# Side-chain replacements in a minibinder against BrxF

The chosen site on BrxF, a BREX-3 system P-loop-containing protein from Kroppenstedtia, posed a problem of mixed chemistry. Leucines lay among acidic, basic and neutral polar side chains, so a binder had to cover hydrocarbon without leaving buried polar groups unpaired. All structures and outcomes here were computed, with each change judged from a predicted interface rather than measured.

Target sequence: MNSLLVQLGEKMDQVRSQRHRLIFLVHTEEKKQSLTELLKQLDAVHMNLSLLLSERLKEHPLNKRPLKVGRMVSEIVHQTESETLCFDRIELVFHPDLQQDPLRLFENVSGNKTILVCWPGEYDGSALSYAQPGHPEYIKVPFPQAFVLQI

Starting binder, 92 residues: MISMYDLVKKFVEIRGSEFSKEEIEKFLKLFKKLEKKYGKEELIKILKKSAALKKLAEFFEKGNYENLEEQIKKNFSPDELQIFLEYIIYLQ

Computed backbone of the complex, before any changes:
Amino acid sequence: MNSLLVQLGEKMDQVRSQRHRLIFLVHTEEKKQSLTELLKQLDAVHMNLSLLLSERLKEHPLNKRPLKVGRMVSEIVHQTESETLCFDRIELVFHPDLQQDPLRLFENVSGNKTILVCWPGEYDGSALSYAQPGHPEYIKVPFPQAFVLQI
Amino acid sequence: MISMYDLVKKFVEIRGSEFSKEEIEKFLKLFKKLEKKYGKEELIKILKKSAALKKLAEFFEKGNYENLEEQIKKNFSPDELQIFLEYIIYLQ
């Protein structure tokens, strides 16, 4: 049995009692193949969030898009029958013109379903981060280690 | 004719898929389309707002390359190119 799959299963069991049923999957570039293999083994609906949002947002004027993102993600989650969803490829969410708080965005949709998020940045044992200090997309937010799987 | 969305979906369907020569040629054609729409300087500025696309923006900002397709394959992973294609949909 794949050790990562067992670890994820344990975290998914633990997260069911949380207000936000949210788990981040974090990998190094060298471990990308392991993430790909793990995602194939999950019994979850897999979604390319950047693609889904790009397709929906392009129909709206640029200045109206920040107001639409939260609802669009919520609709995607609500319309999906599975109790577990995996958002793969989320980089668009960090775009400064969208004015999103990425952690809050995923928390808001994880109340009734388990949401797995492939985090393209890093986790240092206490905080999720993305981009570098000084860059417009830079973010560093506390998140409990129990609900982060490092691959 | 295949829509932009269908083309991007095909390219990003499998995480980390290798790009063929034909697919890189289409990628470059799409980049030139955006360059025409926004102008080179403005497009580079837009792309630099994205941490995932900053490296690509700097590559094109530097200027012309001989064997551009080969240089793209050498300098960028499939994931980096796929993220750009997803972003093209947003920039339309």

Each candidate was made from, and compared with, the baseline, the best design up to that point.

## Tyr5Lys, Leu34Lys and Glu80Asn

This candidate seemed, in prediction, to bind more strongly than the starting design and became the baseline. In the binder's first helix, position 5 lost its packing against target Leu51 and Glu55, while positions 34 and 80 made no steady contact before or after. The contacts did not explain the gain.

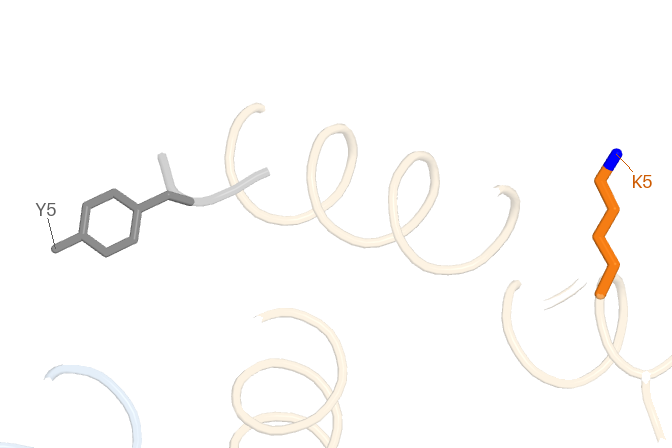
Tyr5Lys, with the old binder overlaid on the new pose and no target residue near enough to draw; close-ups show old side chains gray, new ones orange and target residues blue. Only one of the repeated predictions is pictured each time, with dashes for its possible hydrogen bonds; only those that persist from model to model count as bonds in the text.

## Glu86Leu, Tyr90Arg and Gln92Val

The model suggested that these replacements hindered recognition. In binder helix 6, Leu86 could not keep glutamate's hydrogen bond to target Asn48. Arg90 left the largely nonpolar pocket around target Leu57, Leu92 and Leu98, pairing with Glu55 but approaching the like-charged Lys58. Binder Val92 lost contact with that lysine, and the pose shifted.

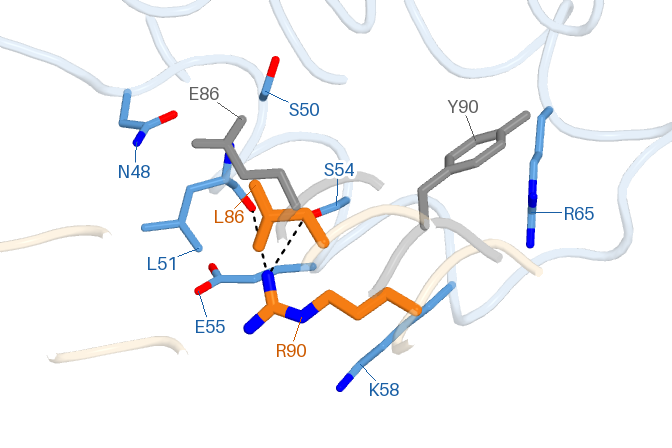
Tyr90Arg and Glu86Leu with target Asn48, Leu51, Glu55 and Lys58.

## Ala51Leu and Tyr90Phe

Against the baseline, predicted binding was judged equivalent. Binder Leu51, in helix 4, still lay against target Tyr130 and Ala131 and kept the backbone hydrogen bond to Glu137. Phe90 occupied the leucine pocket much as tyrosine had, suggesting that the hydroxyl was dispensable.

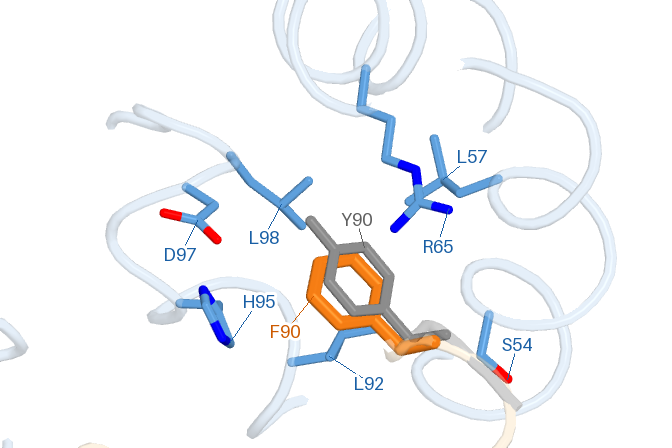
Tyr90Phe with target Leu57, Arg65, Leu92 and Leu98.

## Ala51Glu, Ala52Pro, Asp79Glu and Ile89Arg

Predicted affinity fell sharply, and the binder could not be placed reliably. Glutamate at binder position 51 may have been repelled by target Glu137, and proline may have disturbed the neighbouring backbone. Asp79's salt bridge to target Arg89 and Ile89's packing on target Ser54 and Glu55 were also at stake, so no single cause emerged.

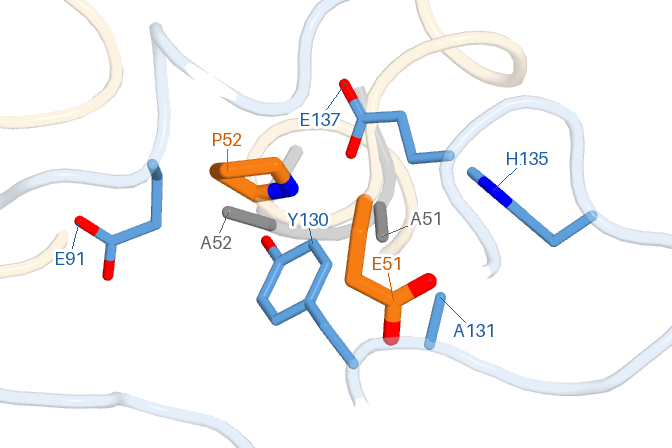
Ala51Glu and Ala52Pro with target Glu91, Tyr130 and Glu137.

## Lys5Tyr, Leu30Ile and Asn80Ser

This set amounted to a neutral change in modelled binding. Binder positions 5 and 30 had no steady contact in either form, and Ser80 only grazed target Glu29. Restoring tyrosine at no apparent cost suggested that Lys5 had not driven the earlier gain.

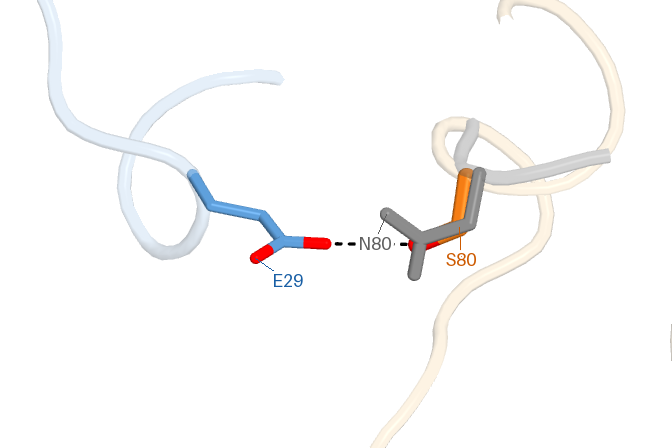
Asn80Ser with target Glu29.

## Lys29Glu, Leu43Phe, Asn64Gly and Ile83Thr

The candidate appeared to bind more strongly in the model and became the baseline. Only binder position 83, in helix 6, touched the target. Isoleucine had brushed target Arg89 and Glu91, whereas threonine hydrogen-bonded to Arg89. A hydroxyl plausibly suited these charged neighbours, although binder Lys5 also gained a salt bridge to target Glu55, and no replacement was isolated.

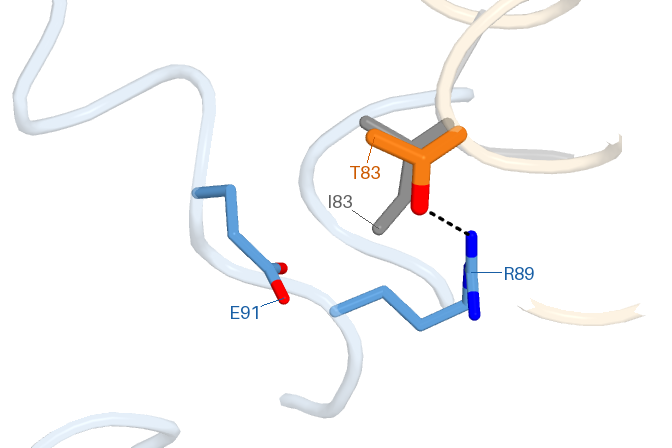
Ile83Thr with target Arg89 and Glu91.

## Ala51Ser and Glu86Tyr

The model indicated poorer recognition with this pair. Binder Ser51 kept its backbone bond to target Glu137 but lost contact with Ala131. Tyr86 rested on target Ser50 and Leu51, giving up glutamate's hydrogen bond to Asn48 and salt bridge to Arg89. Packing apparently could not substitute for those polar interactions.

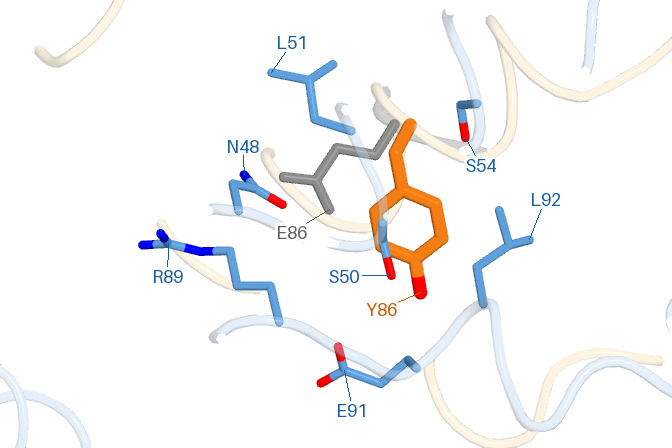
Glu86Tyr with target Asn48, Ser50, Leu51 and Arg89.

## Ala52Pro, Asn75Leu and Asp79Thr

Computed binding was judged far worse than the baseline's. Binder Thr79 hydrogen-bonded to target Glu29 but lost aspartate's salt bridge to Arg89 and contact with Lys32. Pro52 only skimmed target Glu91, where alanine had packed, and Leu75 made no steady contact. Both steep declines so far had combined Pro52 with a change at 79, leaving their effects entangled.

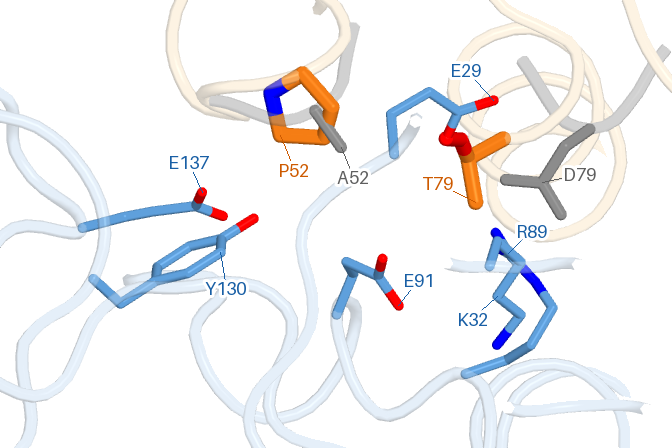
Asp79Thr and Ala52Pro with target Glu29, Lys32, Arg89 and Glu91.

## Arg15Glu, Ala51Ser, Asp79Leu and Glu86Leu

Predicted affinity decreased relative to the baseline. Binder Glu15 lost arginine's target contacts, while Ser51 behaved much like alanine. The leucines at 79 and 86 still touched the target, but neither could form a salt bridge with its Arg89. Removing both acidic partners of that arginine was a likely cost.

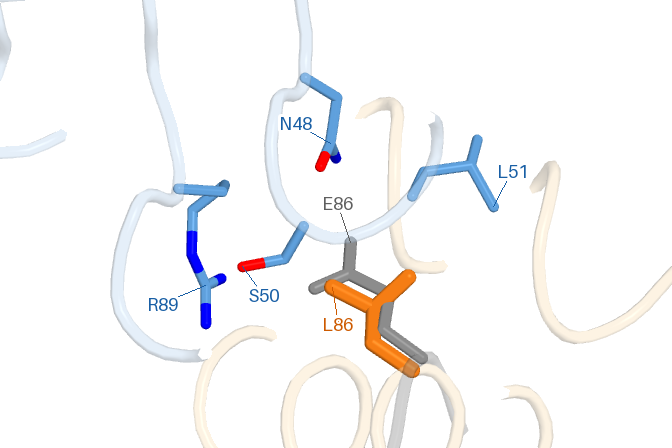
Glu86Leu with target Asn48, Ser50, Leu51 and Arg89.

## Val12Asn, Ser50His and Tyr90Phe

These replacements were neutral for modelled binding. Binder Asn12 gained a hydrogen bond to target Asn48, His50 in a binder loop gained one to target Glu137, and Phe90 again filled the pocket. The added bonds brought no net benefit, perhaps because polar groups must give up water to form them.

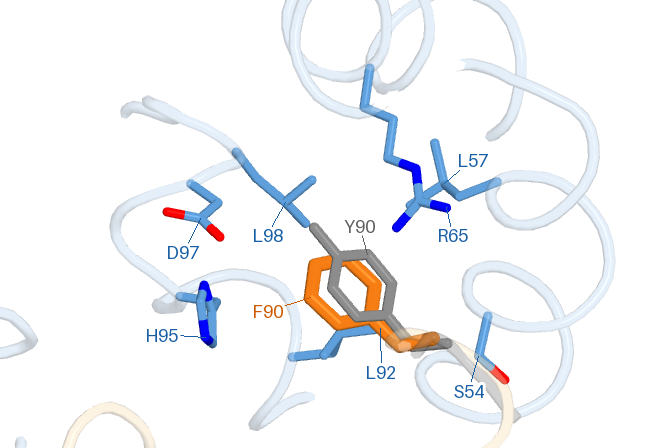
Tyr90Phe with target Leu57, Leu92, His95 and Leu98.

## Arg15His, Ser77Ala, Asn80Asp and Ile89Val

The candidate seemed, by prediction, to bind about as strongly as the baseline. Binder His15 lacked arginine's contacts, and Ala77 and Asp80 no longer engaged target Glu29. Val89 retained isoleucine's packing on target Ser54 and Glu55, so a smaller branched side chain apparently sufficed.

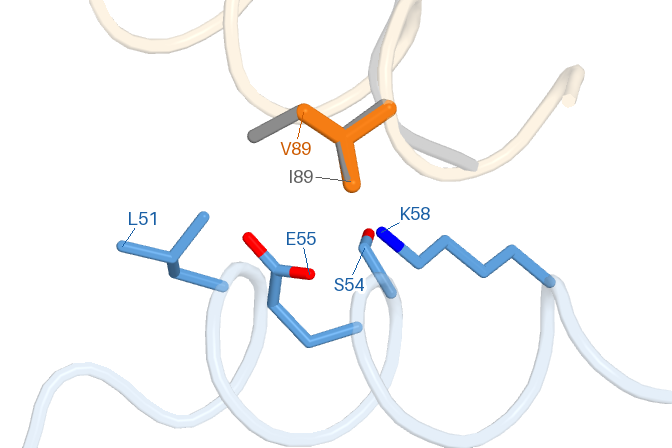
Ile89Val with target Ser54 and Glu55.

## Val8Trp, Asn80His and Tyr87Lys

The model suggested that this combination impaired recognition. Binder Trp8 still touched target Leu51, and His80 kept the hydrogen bond to Glu29. In helix 6, Lys87 preserved a bond to target His95 but lost tyrosine's packing on Leu92 and His95. Losing the ring may have mattered, though tryptophan's bulk could also have contributed.

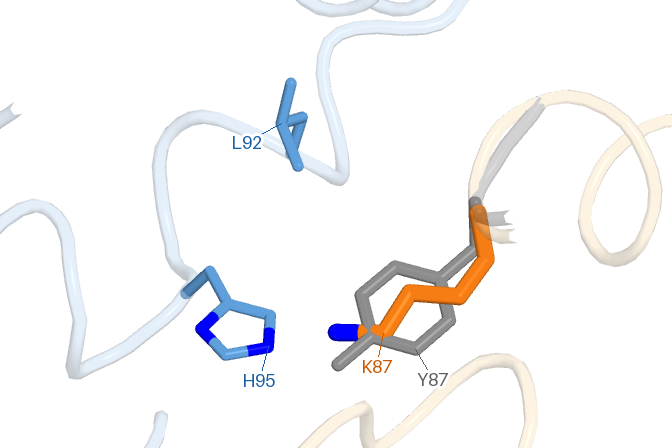
Tyr87Lys with target Leu92 and His95.

## Arg15Ser and Tyr90Met

Predicted binding was judged level with the baseline. Binder Ser15 made no steady contact, while Met90 packed against target Leu57 and Leu92 and kept the backbone bond to Arg65. The pocket therefore seemed to need nonpolar bulk, aromatic or otherwise.

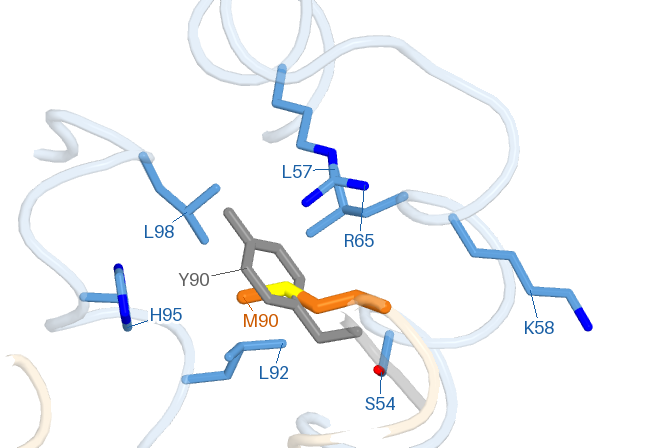
Tyr90Met with target Leu57, Arg65 and Leu92.

## Arg15Pro and Ile46Lys

Computed affinity increased, and this candidate became the baseline. Neither new residue touched the target steadily. In its binder loop, Arg15 had bonded to target Thr36 and Asp88 while lying near the positive Lys32 and Arg89. Relief of repulsion was an incomplete explanation, since candidates with histidine or serine there had gained nothing. Loop stiffening by proline, or an indirect effect of Lys46 in helix 3, remained possible.

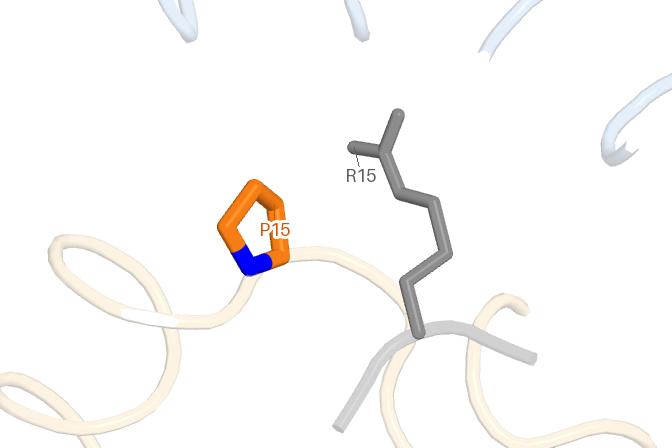
Arg15Pro, with the old binder overlaid on the new pose and no target residue near enough to draw.

## Ser50Asp, Lys54Ala, Glu86Arg and Ile89Thr

This set was a large downgrade to predicted binding and yielded no dependable pose. Arg86 put a positive charge where glutamate had paired with target Arg89, and binder Asp50 brought an acid near target Glu137, both plausible repulsions. Binder Lys54 had only grazed target His135, while Thr89 made a packing position more polar. Their shares could not be separated.

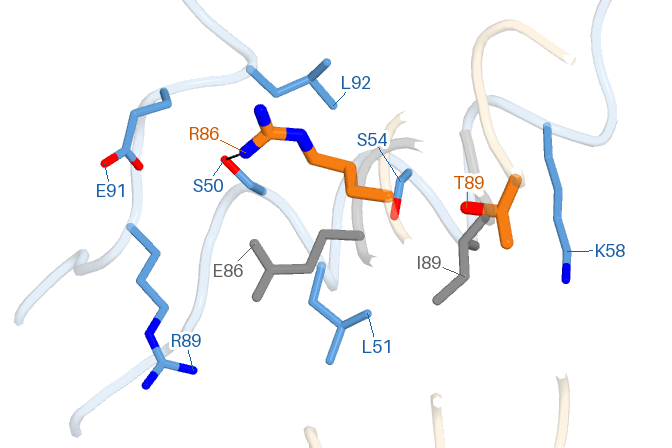
Glu86Arg and Ile89Thr with target Leu51, Ser54 and Arg89.

## Thr83Ile and Glu86Trp

The candidate appeared to bind less strongly in the model. Binder Ile83 traded the hydrogen bond to target Arg89 for packing on Glu91. Trp86 spread over target Asn48, Ser50, Leu51 and Arg89 but lost glutamate's hydrogen bonds and salt bridge, again suggesting that coverage could not replace polar pairing.

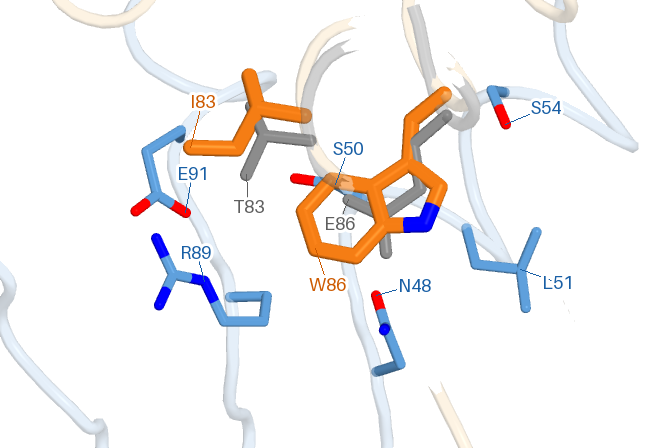
Glu86Trp and Thr83Ile with target Asn48, Leu51, Arg89 and Glu91.

## The resulting design and the site's preferences

The best design carried Tyr5Lys, Arg15Pro, Lys29Glu, Leu34Lys, Leu43Phe, Ile46Lys, Asn64Gly, Glu80Asn and Ile83Thr. It was predicted to bind far better than the start, with a confidently modelled interface, although most of these replacements made no steady target contact.

Its sequence was: MISMKDLVKKFVEIPGSEFSKEEIEKFLELFKKKEKKYGKEEFIKKLKKSAALKKLAEFFEKGGYENLEEQIKKNFSPDNLQTFLEYIIYLQ

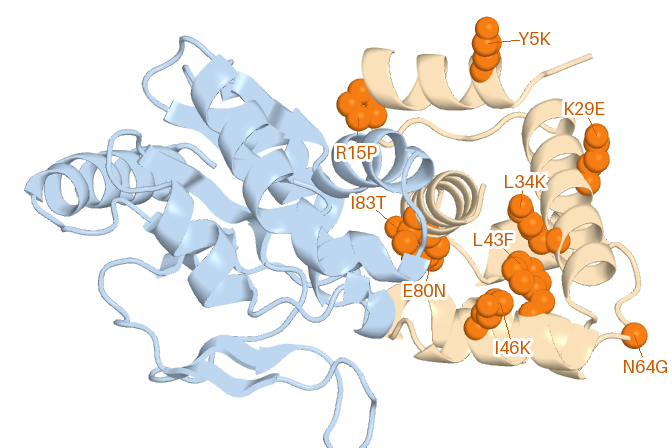
The whole complex, with the target pale blue, the binder pale orange and side chains differing from the start as orange spheres.

The predictions favored an interface carried mainly by binder helix 6, with acidic Asp79 and Glu86 and hydrogen-bonding Thr83 around target Arg89. Every candidate that replaced Glu86 fared worse, though each carried other changes. Binder position 90 suited tyrosine, phenylalanine or methionine in the leucine pocket, 89 suited isoleucine or valine, and 87 appeared to prefer its ring. Outside that helix, binder Val8 and Phe11 covered target Leu51, while alanine or leucine at binder position 51 lay against target Tyr130 and bonded through its backbone to Glu137.

The predictions disfavored candidates that removed the acids facing target Arg89, put arginine at binder position 86 or 90, introduced proline at 52, or placed an acid at binder position 50 or 51 near target Glu137.